Mutants of a minibinder against an Actinomycetes cupin

The target was a cupin from Actinomycetes, possibly one domain of a longer protein. Its sequence was: MDANSLTTLARTLLEQAHEVSSGRAAHNLHGGRGRRLQQTVIALVRGEKLKEHENPGEATLQVIEGRVELAAGEDFVTLSAGEHAVIPQQRHSLHAQEDSVVLLSLVNNH

The site spanned several strands, their neighbouring loops and part of a helix. The starting binder had 81 residues: SEERKRYALELLEYLFKRADEFPNDDNVSYTFHLGLEFFPVFDLASEEEVEAVRAKYPNVSEKNMRYYEEAKREREERRRQ

Predicted starting complex, target first:
Amino acid sequence: MDANSLTTLARTLLEQAHEVSSGRAAHNLHGGRGRRLQQTVIALVRGEKLKEHENPGEATLQVIEGRVELAAGEDFVTLSAGEHAVIPQQRHSLHAQEDSVVLLSLVNNH
Amino acid sequence: SEERKRYALELLEYLFKRADEFPNDDNVSYTFHLGLEFFPVFDLASEEEVEAVRAKYPNVSEKNMRYYEEAKREREERRRQ
């Protein structure tokens, strides 16, 4: 049984995100072949965004560090470190209001 | 290493197989797009090896193919930097 420090990972991913032109970095924390649950840690430099994605199905977002805006249609919510939201089952985007790291959890349908 | 490359290519095939089998499923498209955006296969395998996997799956939607091409282009740009 292996454990991961989300705090250490977040720091590392933000450093990586600052080193690339996209301003983004990610780490697959859990998932892959044969697994329904998928968990990805994503770092975004301030001002960067995750472009609009399709409906993920059952999915949640937790903020490990920073502050992000989660938007779907005309609705939005701002989340800071320690906060959580259920991702809307529709097209949505994520915008980093400051250097941020989030944990995305979703369930594969197939 | 050769083992890491093989594992990366197997994961890439997993992504393409799902996208081929369920070309219009938004959940599959979401994970396909996310997986390719951050997946290291473009660093570990040659373009020919990656294309060989892609070519096995002709039923991938136009939308998902755009995600694949975007990820490939972004990796090429980073390599030049």

All structures were computed, and each effect on binding was predicted by evaluating a modelled interface, with nothing measured. Each mutant changed one binder residue in the current lead, the best design up to that point.

For mutation E10W, predicted binding was about unchanged relative to the starting design, which remained the current lead. Neither glutamate nor tryptophan at this helix 1 position kept a steady contact with the target, so the large ring apparently had nothing to rest against.

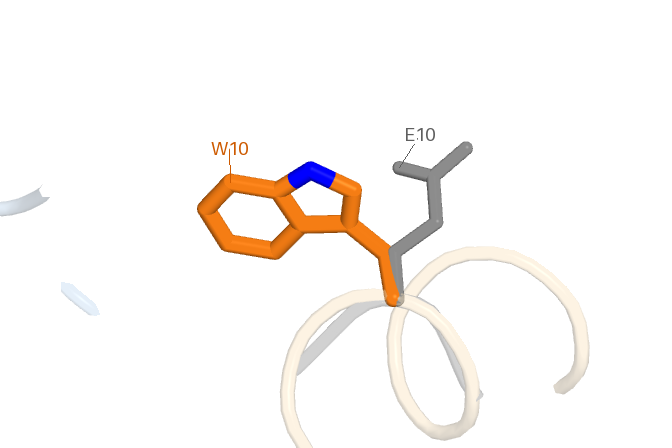
E10W, with the old binder laid onto the new pose, the old side chain gray and the new one orange; target residues, blue elsewhere, are too distant to be drawn. In every panel, a dashed line is a polar contact in that particular model; only those that persist from model to model count as bonds in the text.

The N27W mutant looked like a worse binder than the current lead in the model. The asparagine, in helix 2, had hydrogen-bonded to the target backbone at P56, V107 and N109. The mutant could not be placed with confidence, but tryptophan was plausibly too bulky to substitute for a small amide.

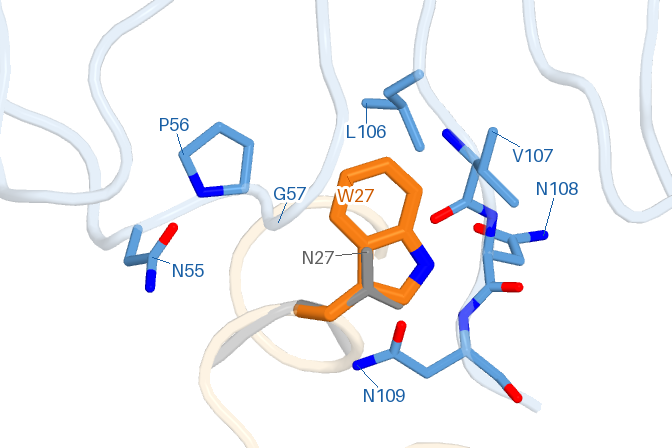
N27W laid onto the earlier design's pose, near target P56, V107, N108 and N109.

According to the model, K17E likely enhanced binding, and it was carried forward. The helix 1 lysine had no steady partner, whereas glutamate formed a salt bridge with target R33. Binder Y14 also gained a hydrogen bond to the backbone of target G32. Offering the arginine an opposite charge probably explained the gain.

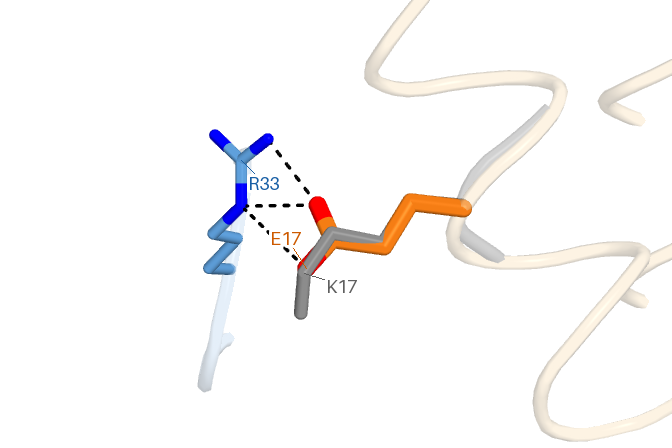
K17E and target R33, with the old binder laid onto the new pose.

N27L lowered predicted affinity. Leucine lay against target P56 and N108 but gave up the asparagine's hydrogen bond to target N109. Together with N27W, this suggested that the position depended on polar bonding that hydrophobic contact could not replace.

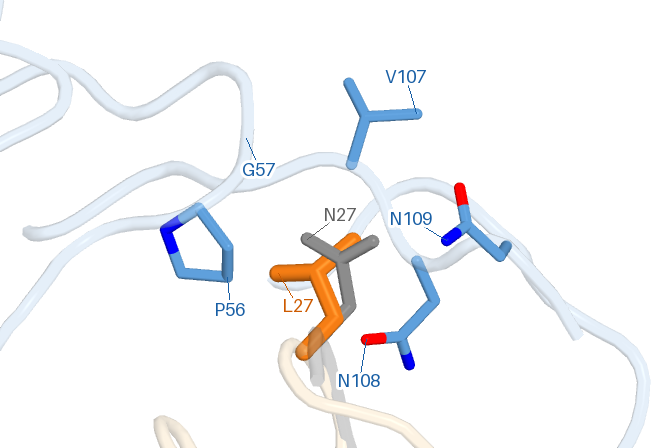
N27L with target P56, V107, N108 and N109.

For mutation R4E, computed binding weakened relative to the current lead. The helix 1 arginine had touched target Q16 and formed a salt bridge with target E19. Glutamate added a hydrogen bond to Q16 but put a negative charge beside E19, probably turning attraction into repulsion.

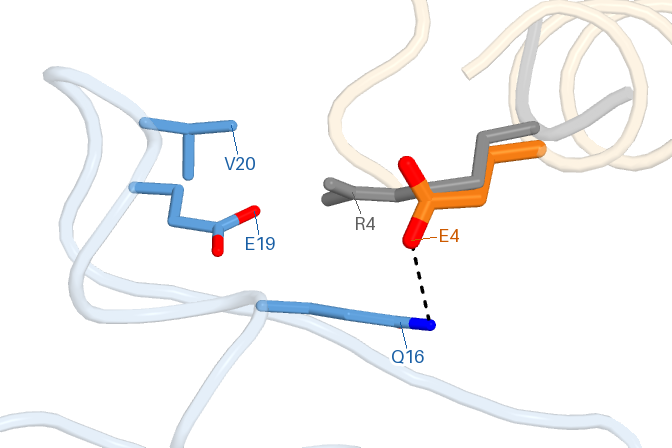
R4E with target Q16, E19 and V20.

The F38V mutant was predicted to be a better binder than the current lead, and replaced it. Valine, in helix 2, met the same hydrophobic patch as phenylalanine: target A26, I42 and L50. Elsewhere, binder P40 reached target V20, binder E74 formed a salt bridge with target R24, and binder R78 hydrogen-bonded to the backbone of target S22. The smaller side chain may have let the binder settle closer.

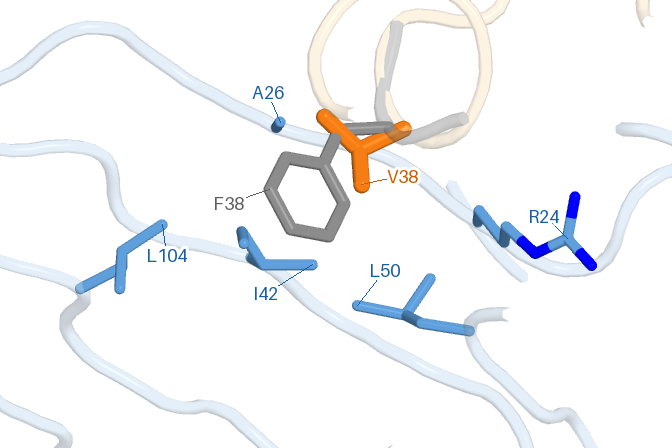
F38V with target R24, A26, I42, L50 and L104.

By the model's account, D43L likely diminished binding. The loop aspartate had hydrogen-bonded to target S21 and S22. Leucine still touched target V20 and S22, but its side chain could accept no hydrogen bonds, a probable drawback beside serines.

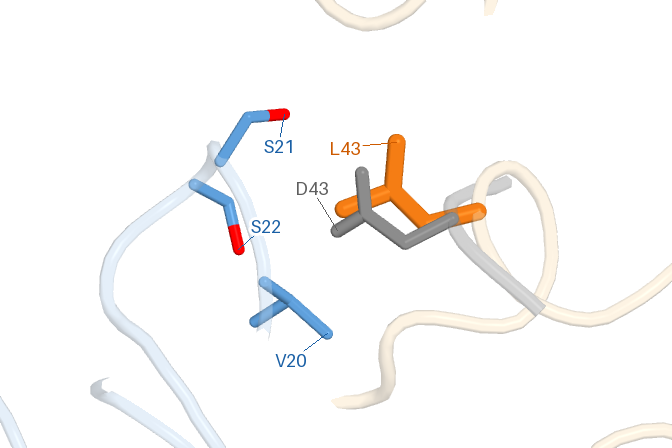
D43L with target V20, S21 and S22.

E37P lowered predicted affinity sharply. The helix 2 glutamate had made a salt bridge and a backbone hydrogen bond with target R24, and had bonded to target H53 and the K51 backbone. Proline only grazed R24, and binder R4 and Y7 lost contacts too. Besides removing the acid, proline may have distorted the helix.

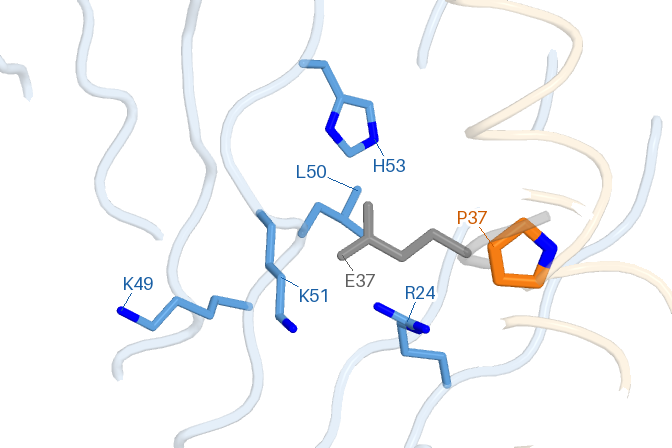
E37P with target R24, L50, K51 and H53.

For mutation L11R, predicted binding improved greatly, and the mutant became the current lead. The helix 1 leucine had scarcely reached target N28, while the longer arginine rested against it. Binder D25 gained contact with target N109 and binder N27 bonded to the backbone of target V107, although helix 2 lost contacts with target H53. A long polar side chain plausibly suited the target's asparagine, but the contacts did not fully explain so large a gain.

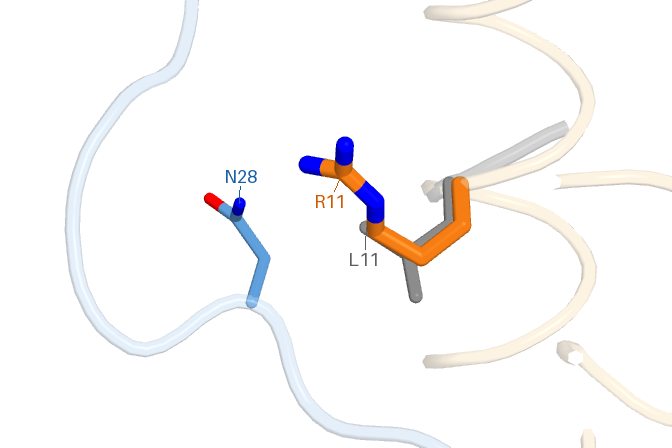
L11R with target N28.

In the model, the R75D mutant looked neither better nor worse than the current lead, which was kept. The helix 4 arginine had hydrogen-bonded to target S21, and aspartate found no steady partner. Either that bond mattered little or shifting contacts along helix 2 made up for it.

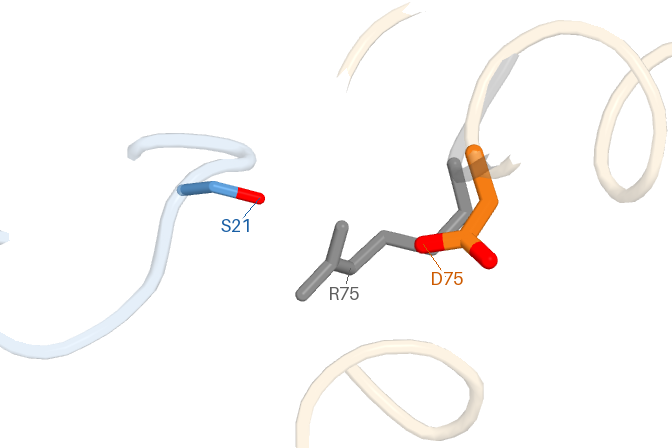
R75D with target S21.

The model indicated that F39L likely diminished binding. The loop phenylalanine had lain against target A26 and H27, whereas leucine held no lasting contact. Reaching that strand seemed to take the longer, flatter ring.

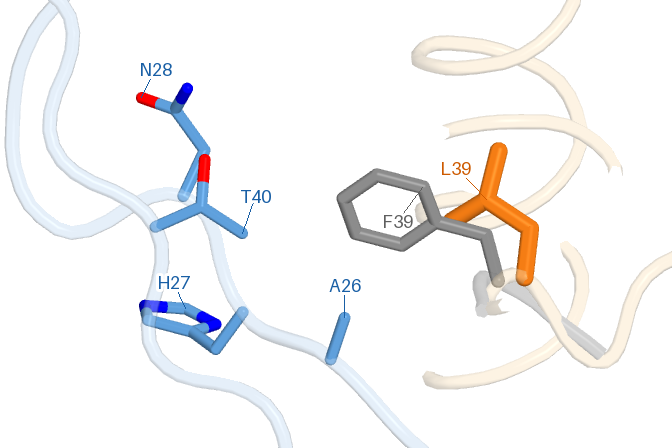
F39L with target A26, H27, N28 and T40.

V38L lowered computed affinity by a large margin. Valine had fitted against target A26, I42 and L50, with a backbone-to-backbone hydrogen bond to A26. The mutant had no reliable pose, leaving the cause uncertain. Since valine outranked both phenylalanine and leucine, its compact shape probably mattered more than hydrophobicity alone.

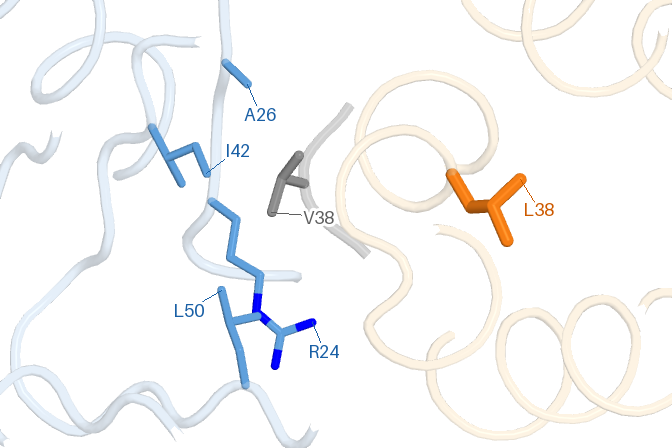
V38L laid onto the earlier design's pose, near target R24, A26, I42 and L50.

For mutation E37R, predicted binding weakened relative to the current lead. In that lead, the glutamate touched target L50 and sat near the like charge of target E52, without its earlier salt bridge. Arginine kept the backbone hydrogen bond to target R24 but left L50 and brought positive charge near target K51. Either change could have contributed.

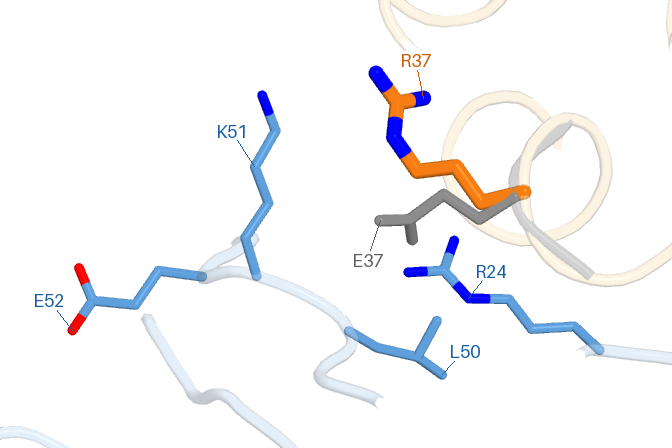
E37R with target R24, L50, K51 and E52.

The P40S mutant was predicted to bind worse than the current lead. Serine traded the proline's contact with target V20 for a hydrogen bond to the backbone of target R24. That bond apparently did not repay the loss of nonpolar contact, or perhaps of stiffness in the binder's loop.

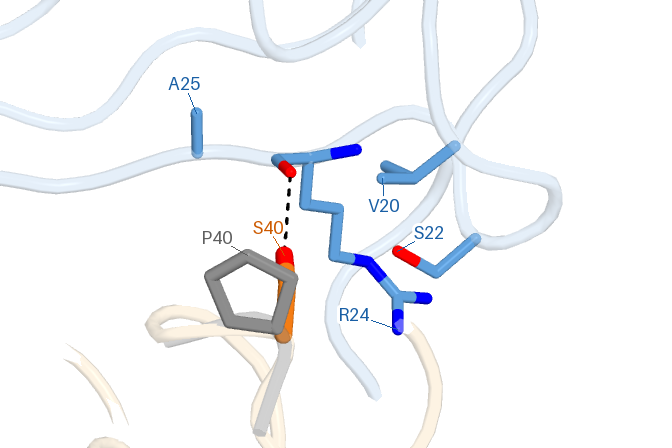
P40S with target V20, S22, R24 and A25.

According to the model, F22L likely diminished binding. Both side chains touched target H110, so the direct contact did not explain the result. Nearby binder D25, however, lost contacts with target N109 and H110, suggesting that the ring had helped position its loop.

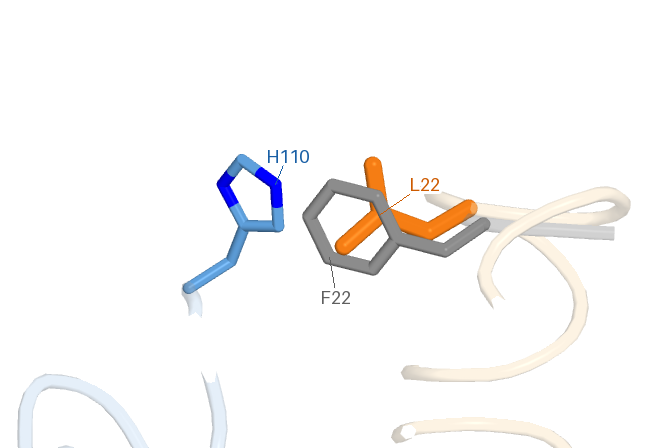
F22L with target H110.

Y14T lowered modelled affinity. The helix 1 tyrosine had rested on target G32, where the lack of a side chain can let a ring approach the backbone. Threonine made no steady contact, probably being too short, and binder R11 also lost touch with target N28.

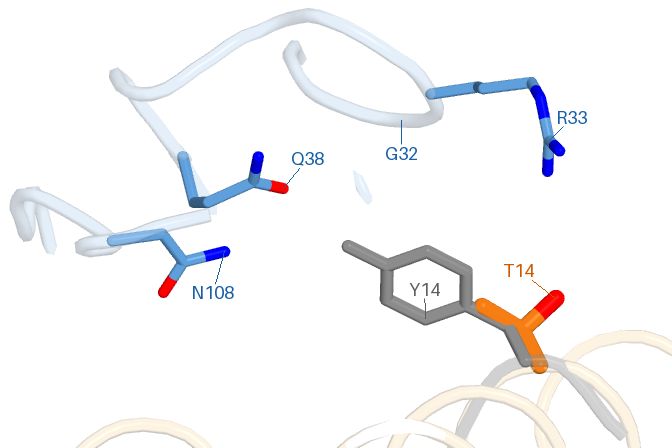
Y14T with target G32, R33, Q38 and N108.

For mutation Y7I, expected binding weakened relative to the current lead. The helix 1 tyrosine had leaned on target H27 and hydrogen-bonded to both H27 and the backbone of target N28. Isoleucine, with neither ring nor hydroxyl, kept none of these contacts, which likely accounted for the loss.

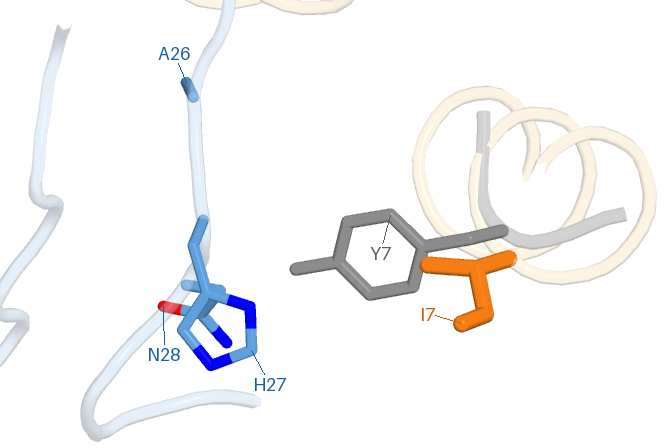
Y7I with target A26, H27 and N28.

The best design overall carried K17E, F38V and L11R. It was predicted to bind far better than the start, and its interface was modelled with confidence. Its sequence was: SEERKRYALERLEYLFERADEFPNDDNVSYTFHLGLEVFPVFDLASEEEVEAVRAKYPNVSEKNMRYYEEAKREREERRRQ

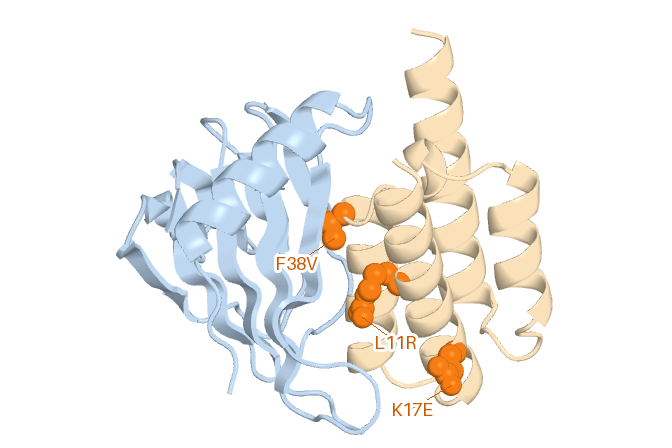
The whole final complex, with the target pale blue, the binder pale orange and the side chains that differ from the start as orange spheres.

Along binder helix 1, the predictions favored long polar and aromatic side chains: R4 opposite target E19, Y7 at target H27, R11 on target N28, Y14 over target G32 and E17 opposite target R33. In helix 2, they favored the small amide of N27 against the target backbone, glutamate at 37, and a compact valine at 38 on target A26, I42 and L50. Binder Y30 also lay against target P56, H92 and L106, but was never varied. In the binder's loops, the preferences were aromatic rings at 22 and 39, proline at 40, and a hydrogen-bonding aspartate at 43. Positions 10 and 75 each tolerated the one change tried.

The predictions disfavored like charges facing target E19 or K51, hydrophobic replacements for the hydrogen-bonding side chains at binder positions 7, 27 and 43, and smaller residues in place of the contacting rings. The largest predicted penalties came from proline at binder position 37 and leucine at 38.